The target is acyl-ACP--UDP-N-acetylglucosamine O-acyltransferase from Lachnospiraceae, possibly a single domain of it.

Target sequence: MKEYEVIQEITNACGGSNVPQTTITEMELEDIEAYVKSKHPKDFDRAVREEMEDGGVKYTLALGAVTYKYVFNEI

Starting nanobody (VHH) binder, numbered sequentially along the chain: QVQLQESGGGLVQPGGSLRLSCAASGRISSRARMSWFRQAPGKEREFVAVARKGGKHKFYADSVQGRFTVSRDDAKNTVYLQMNSLKPEDTAVYYCAILGGNRNVLDADYWGQGTQVTVSS

All structures and binding outcomes described here come from computation, and none has been measured.

The first mutant, p.Arg33Trp in the binder's CDR1, is predicted to bind more weakly than the starting design. Arg33 forms salt bridges with target Glu5 and Glu26 and rests against target Ile24. With tryptophan, the complex cannot be modelled reliably, so its contacts are unknown. A bulky, neutral ring is presumably a poor substitute for a positive charge between acidic side chains.

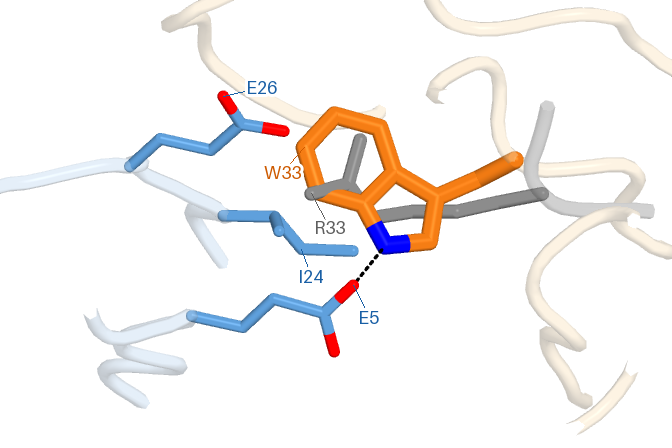
Close-up of p.Arg33Trp, with the old side chain in gray, the new one in orange, and target Glu5, Ile24 and Glu26 in blue. In every panel, a dashed line is a polar contact in that particular model; the discussion ignores those that don't recur across predictions.

For p.His57Asn/p.Asn104Thr, predicted affinity is lower than that of the starting design. In CDR2, Asn57 lies against target Asn73 as histidine does. In CDR3, Asn104 only grazes target Gln21, Thr22 and Thr23, and threonine stays marginally in touch with the latter two. These small differences do not explain the result, and neither replacement can be singled out.

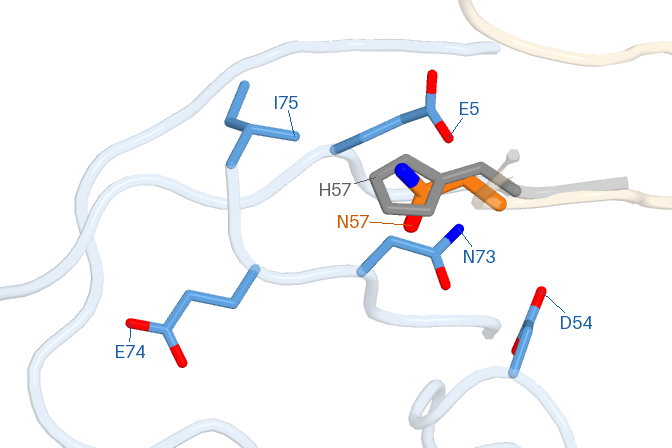
Close-up of p.His57Asn with target Glu5, Asp54, Asn73, Glu74 and Ile75.

The CDR2 mutant p.Arg52Lys is predicted to bind more weakly than the starting design. Arg52 makes a salt bridge with target Glu26, whereas lysine has only faint contact with target Glu5, Glu26 and Ile75. Since the charge is conserved, the longer reach of arginine and its broad guanidinium group probably matter here.

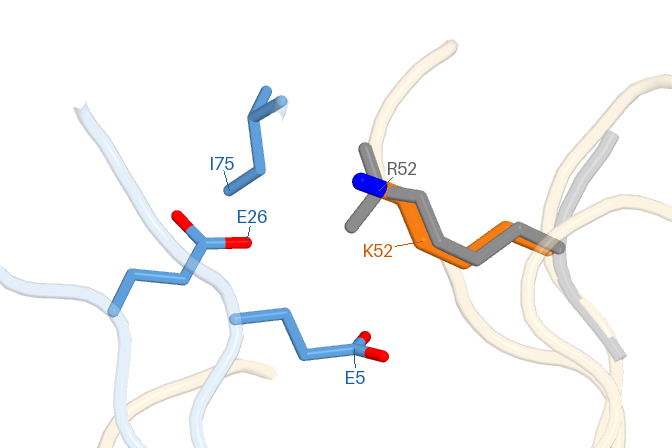
Close-up of p.Arg52Lys with target Glu5, Glu26 and Ile75.

With p.Arg103Gln/p.Asn104Glu in CDR3, predicted affinity is higher than that of the starting design. Binder residue 103 keeps its main-chain hydrogen bond to the backbone of target Ile24, a bond that needs no particular side chain. Glu104 settles against target Thr23, which asparagine only brushes. Closer packing along this target strand may help, although the replacements are not tested separately. Both are carried forward in what is now the best design so far.

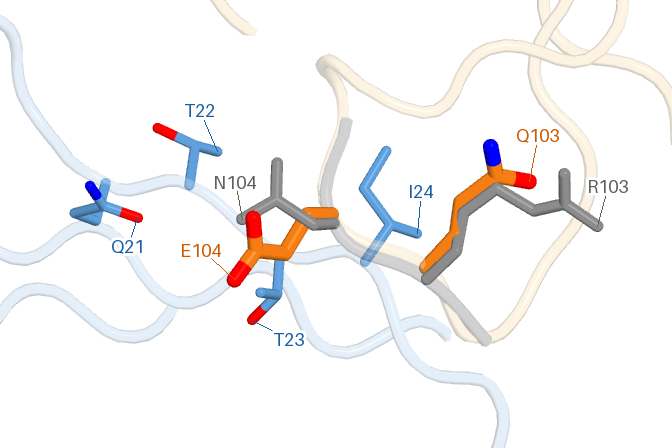
Close-up of p.Arg103Gln/p.Asn104Glu with target Gln21, Thr22, Thr23 and Ile24.

The mutant p.Arg31His/p.Lys58Met is predicted to bind much more weakly than the best design so far. In CDR1, Arg31 forms salt bridges with target Glu3 and Glu26, but the shorter, mostly neutral histidine hardly reaches Glu26. CDR2 residue 58 is peripheral in either form, skimming target Asp54. Elsewhere, binder Arg52 gains packing and a salt bridge with target Glu5, binder Arg33 loses its packing on that residue, and binder His57 gains a hydrogen bond to target Asn73. The lost Arg31 salt bridges are a plausible cause, but a contribution from Met58 cannot be excluded.

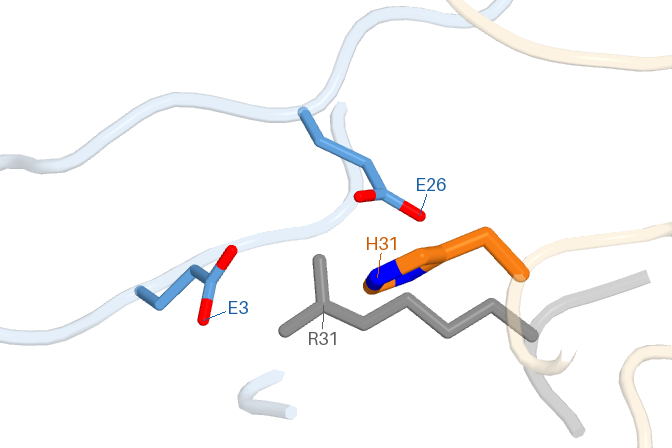
Close-up of p.Arg31His with target Glu3 and Glu26.

Predicted affinity for p.Arg33His is lower than for the best design so far. Histidine preserves the packing against target Glu5 and Ile24, but offers a hydrogen bond to Glu5 in place of salt bridges to Glu5 and Glu26. Binder Arg52 picks up a salt bridge with target Glu5, apparently without making up the difference. Filling the space at position 33 thus seems insufficient.

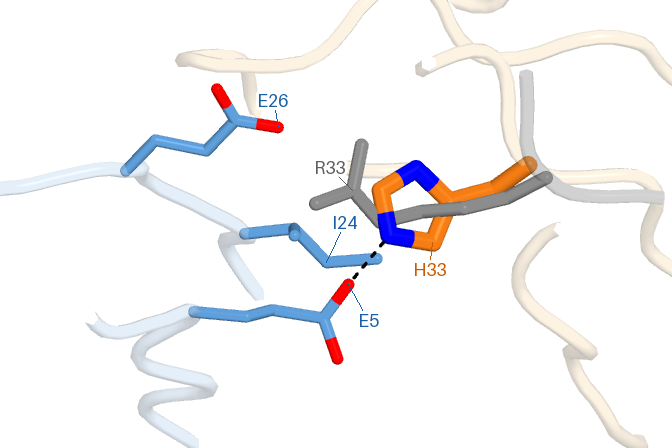
Close-up of p.Arg33His with target Glu5, Ile24 and Glu26.

The CDR3 replacement p.Gly101Lys gives a mutant predicted to bind more weakly than the best design so far. Glycine sits at the edge of contact with target Ile24 and Glu26, and lysine leans on Glu26 without forming a salt bridge. The added contact does not account for the decline. One possibility is that another positive charge is unwelcome where binder Arg31, Arg33 and Arg52 already converge.

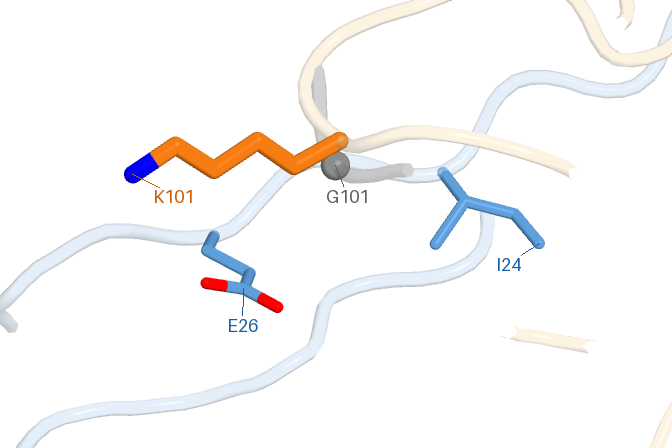
Close-up of p.Gly101Lys with target Ile24 and Glu26.

The mutant p.Gly55Ser, in the binder's CDR2, is predicted to bind more tightly than the best design so far. Neither glycine nor serine has a lasting contact with the target. However, the neighbouring binder residues Lys56 and His57 gain hydrogen bonds to the backbone of target Asp54, and binder Arg52 gains a salt bridge with target Glu5. Serine is less flexible than glycine and may steady the loop in a shape that permits these contacts. Ser55 is carried forward.

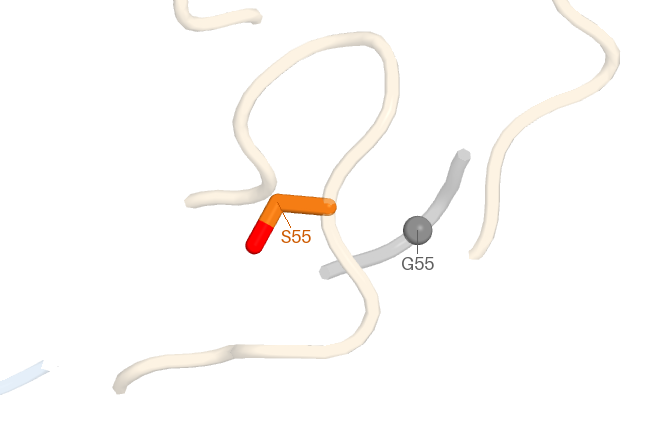
Close-up of p.Gly55Ser, with the old binder laid onto the new pose and no target residue near enough to be drawn.

For p.Asn102Asp in CDR3, predicted affinity is lower than for the best design so far, which now includes Ser55. Asn102 lies against target Thr25, hydrogen-bonds to the backbone of target Glu26, and pairs its own backbone with that of target Ile24. Aspartate retains the Thr25 and Glu26 contacts but loses the bond to Ile24. The side chains are nearly identical in shape, which suggests that a negative charge is poorly tolerated so near target Glu26.

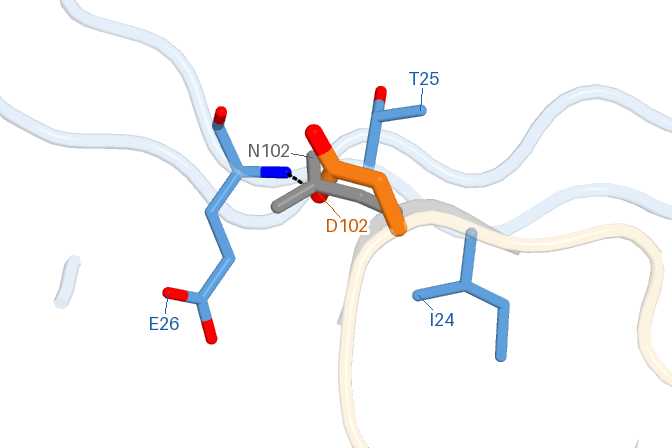
Close-up of p.Asn102Asp with target Ile24, Thr25 and Glu26.

The double mutant p.Asn102Ser/p.Gln103Asn is predicted to bind more weakly than the best design so far. Ser102 gives up the hydrogen bonds and packing of asparagine, leaving only a glancing contact with target Ile24. Asn103 keeps the backbone bond to Ile24 and adds packing against target Thr23 and Thr25. Serine may be too short to do the work of Asn102, though the effects of the two replacements cannot be separated.

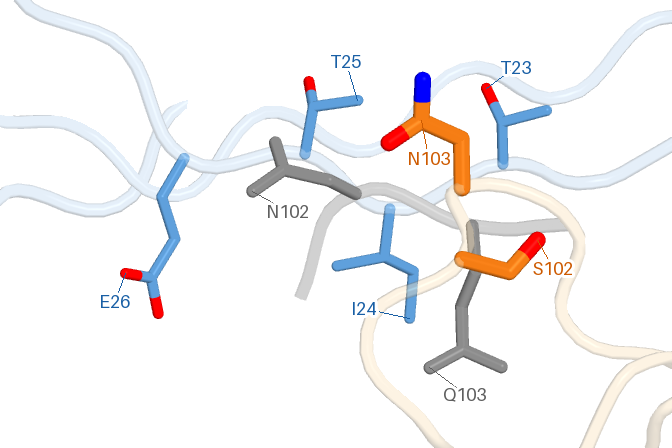
Close-up of p.Asn102Ser/p.Gln103Asn with target Thr23, Ile24, Thr25 and Glu26.

With p.Gly101Pro, predicted affinity is essentially unchanged from the best design so far. Where glycine scarcely meets the target, proline rests on target Glu26 and gains a hydrogen bond between their backbones. These contacts bring no net benefit, perhaps because a side chain at this point in the loop carries an offsetting cost. The binder retains Gly101.

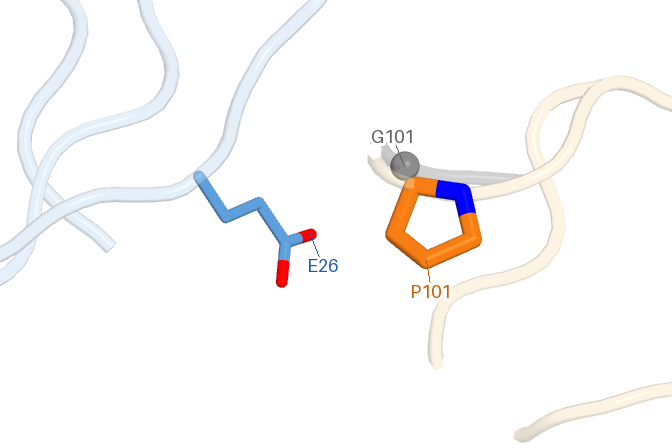
Close-up of p.Gly101Pro with target Glu26.

The CDR1 mutant p.Arg31Leu/p.Arg33Glu is predicted to bind far more weakly than the best design so far. It removes the arginines that pair with target Glu3, Glu5 and Glu26, and no dependable arrangement of the complex emerges. Leucine cannot form a salt bridge, and glutamate would be expected to repel this acidic patch, so either replacement or both could be responsible.

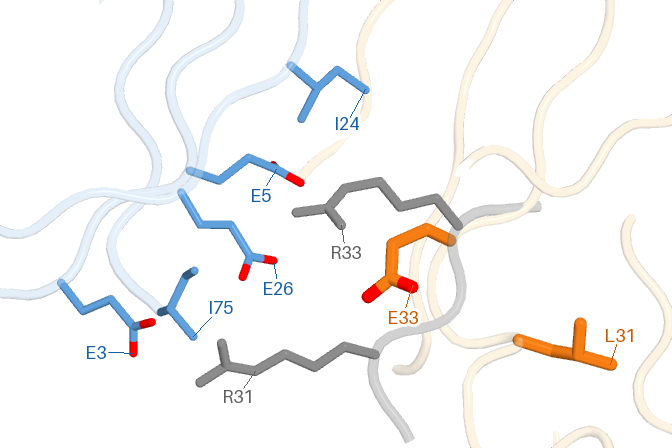
Close-up of p.Arg31Leu/p.Arg33Glu laid onto the earlier design's pose, with target Glu3, Glu5, Ile24, Glu26 and Ile75.

Predicted affinity for p.Arg33Lys is much lower than for the best design so far. Lysine maintains the packing on target Ile24 and the salt bridge with target Glu26, but not the one with target Glu5. Binder Asn102 also loses its backbone bond to target Ile24, while binder Arg52 comes to rest on target Ile75. Together with the tryptophan and histidine results, this suggests that position 33 needs the guanidinium group, which can span both glutamates. The contacts do not fully explain why keeping the charge still gives so large a drop.

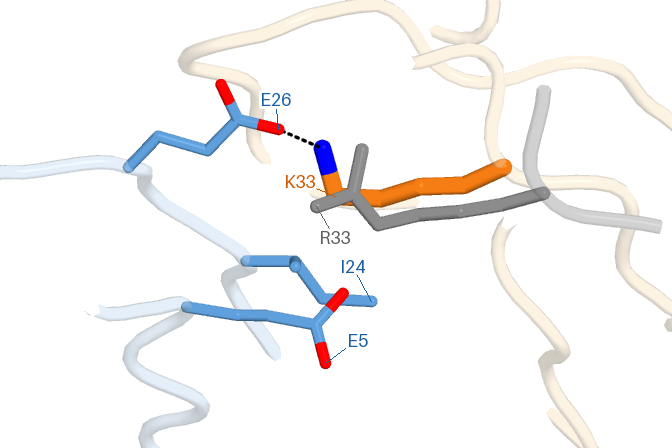
Close-up of p.Arg33Lys with target Glu5, Ile24 and Glu26.

The CDR3 mutant p.Gly100Leu is predicted to bind more tightly than the best design so far. Residue 100 makes no persistent contact with the target before or after. Binder Arg52 switches its salt bridge from target Glu5 to Glu26, and binder Asn102 loses its backbone bond to target Ile24, which therefore appears dispensable. The contacts offer no clear explanation, although leucine may act indirectly by restricting the shape of the loop. Leu100 is carried forward.

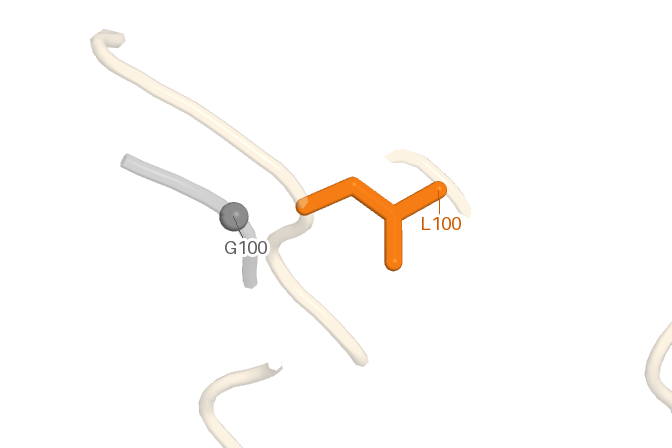
Close-up of p.Gly100Leu, with no target residue near enough to be drawn.

For p.Leu99Glu, also in CDR3, predicted affinity is far lower than for the best design so far, now carrying Leu100. Both leucine and glutamate make only slight contact with target Ile24. The larger change is at binder Arg33, which loses its packing and salt bridge with target Glu5, while binder Arg52 gains a salt bridge there. The new carboxylate may divert Arg33 from the target or remove nonpolar support that holds it in place.

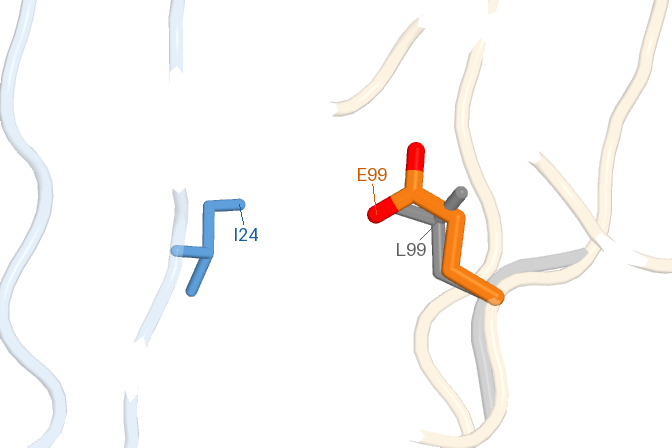
Close-up of p.Leu99Glu with target Ile24.

The mutant p.Asn102Ile is predicted to bind more weakly than the best design so far. Isoleucine still lies against target Thr25, but the hydrogen bond to the backbone of target Glu26 disappears. Binder Arg52 moves its salt bridge from target Glu26 to Glu5, and binder Arg33 no longer packs against Glu5. Taken with the aspartate and serine mutants, this points to a preference for a neutral amide at position 102.

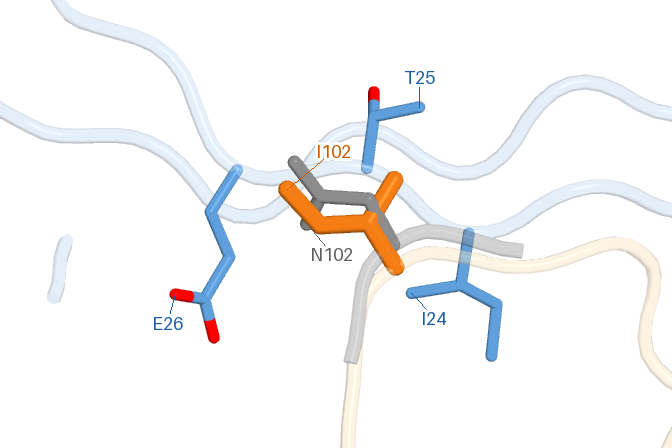
Close-up of p.Asn102Ile with target Ile24, Thr25 and Glu26.

The best design overall carries p.Gly55Ser/p.Gly100Leu/p.Arg103Gln/p.Asn104Glu. It is predicted to bind much more tightly than the starting design, and its interface is modelled with confidence.

Final sequence: QVQLQESGGGLVQPGGSLRLSCAASGRISSRARMSWFRQAPGKEREFVAVARKGSKHKFYADSVQGRFTVSRDDAKNTVYLQMNSLKPEDTAVYYCAILLGNQEVLDADYWGQGTQVTVSS

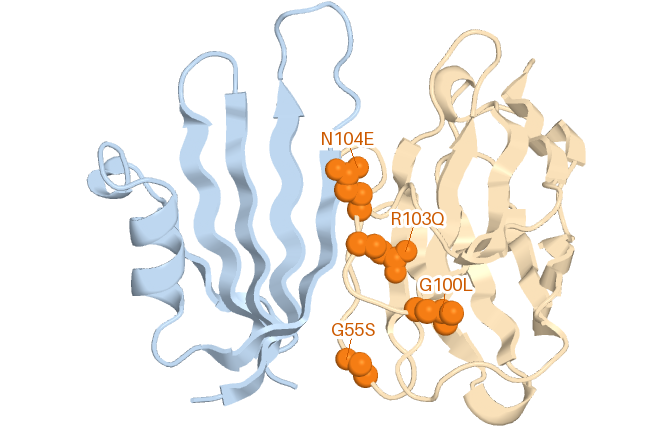
The whole final complex, with the target in pale blue, the binder in pale orange, and the side chains that differ from the start as orange spheres.

The predictions favor a binder that meets the target's acidic Glu3, Glu5 and Glu26 with arginines at positions 31, 33 and 52. They also favor a CDR3 that runs along the target strand from Gln21 to Glu26. There, binder Asn102 supplies a neutral amide, Gln103 and Val105 pair their backbones with target Ile24 and Thr22, respectively, and binder Glu104 hydrogen-bonds to target Gln21 in the final model. Binder Lys56 and His57 add hydrogen bonds to target Asp54. Nonpolar packing of binder Val50 and Val105 on target Ile24 and of binder Phe59 on target Ile7 and Val71 also features, as does a salt bridge from binder Asp62 to target Lys69, though no mutant tests these positions.

Away from direct contact, the predictions favor serine at binder position 55 and leucine at 100 over glycine, whereas neither lysine nor proline improves on Gly101. They disfavor exchanging the interface arginines in CDR1 and CDR2, even for lysine at 33 or 52, replacing Asn102, and placing a negative charge at binder position 99 or 102, near the target's acidic patch.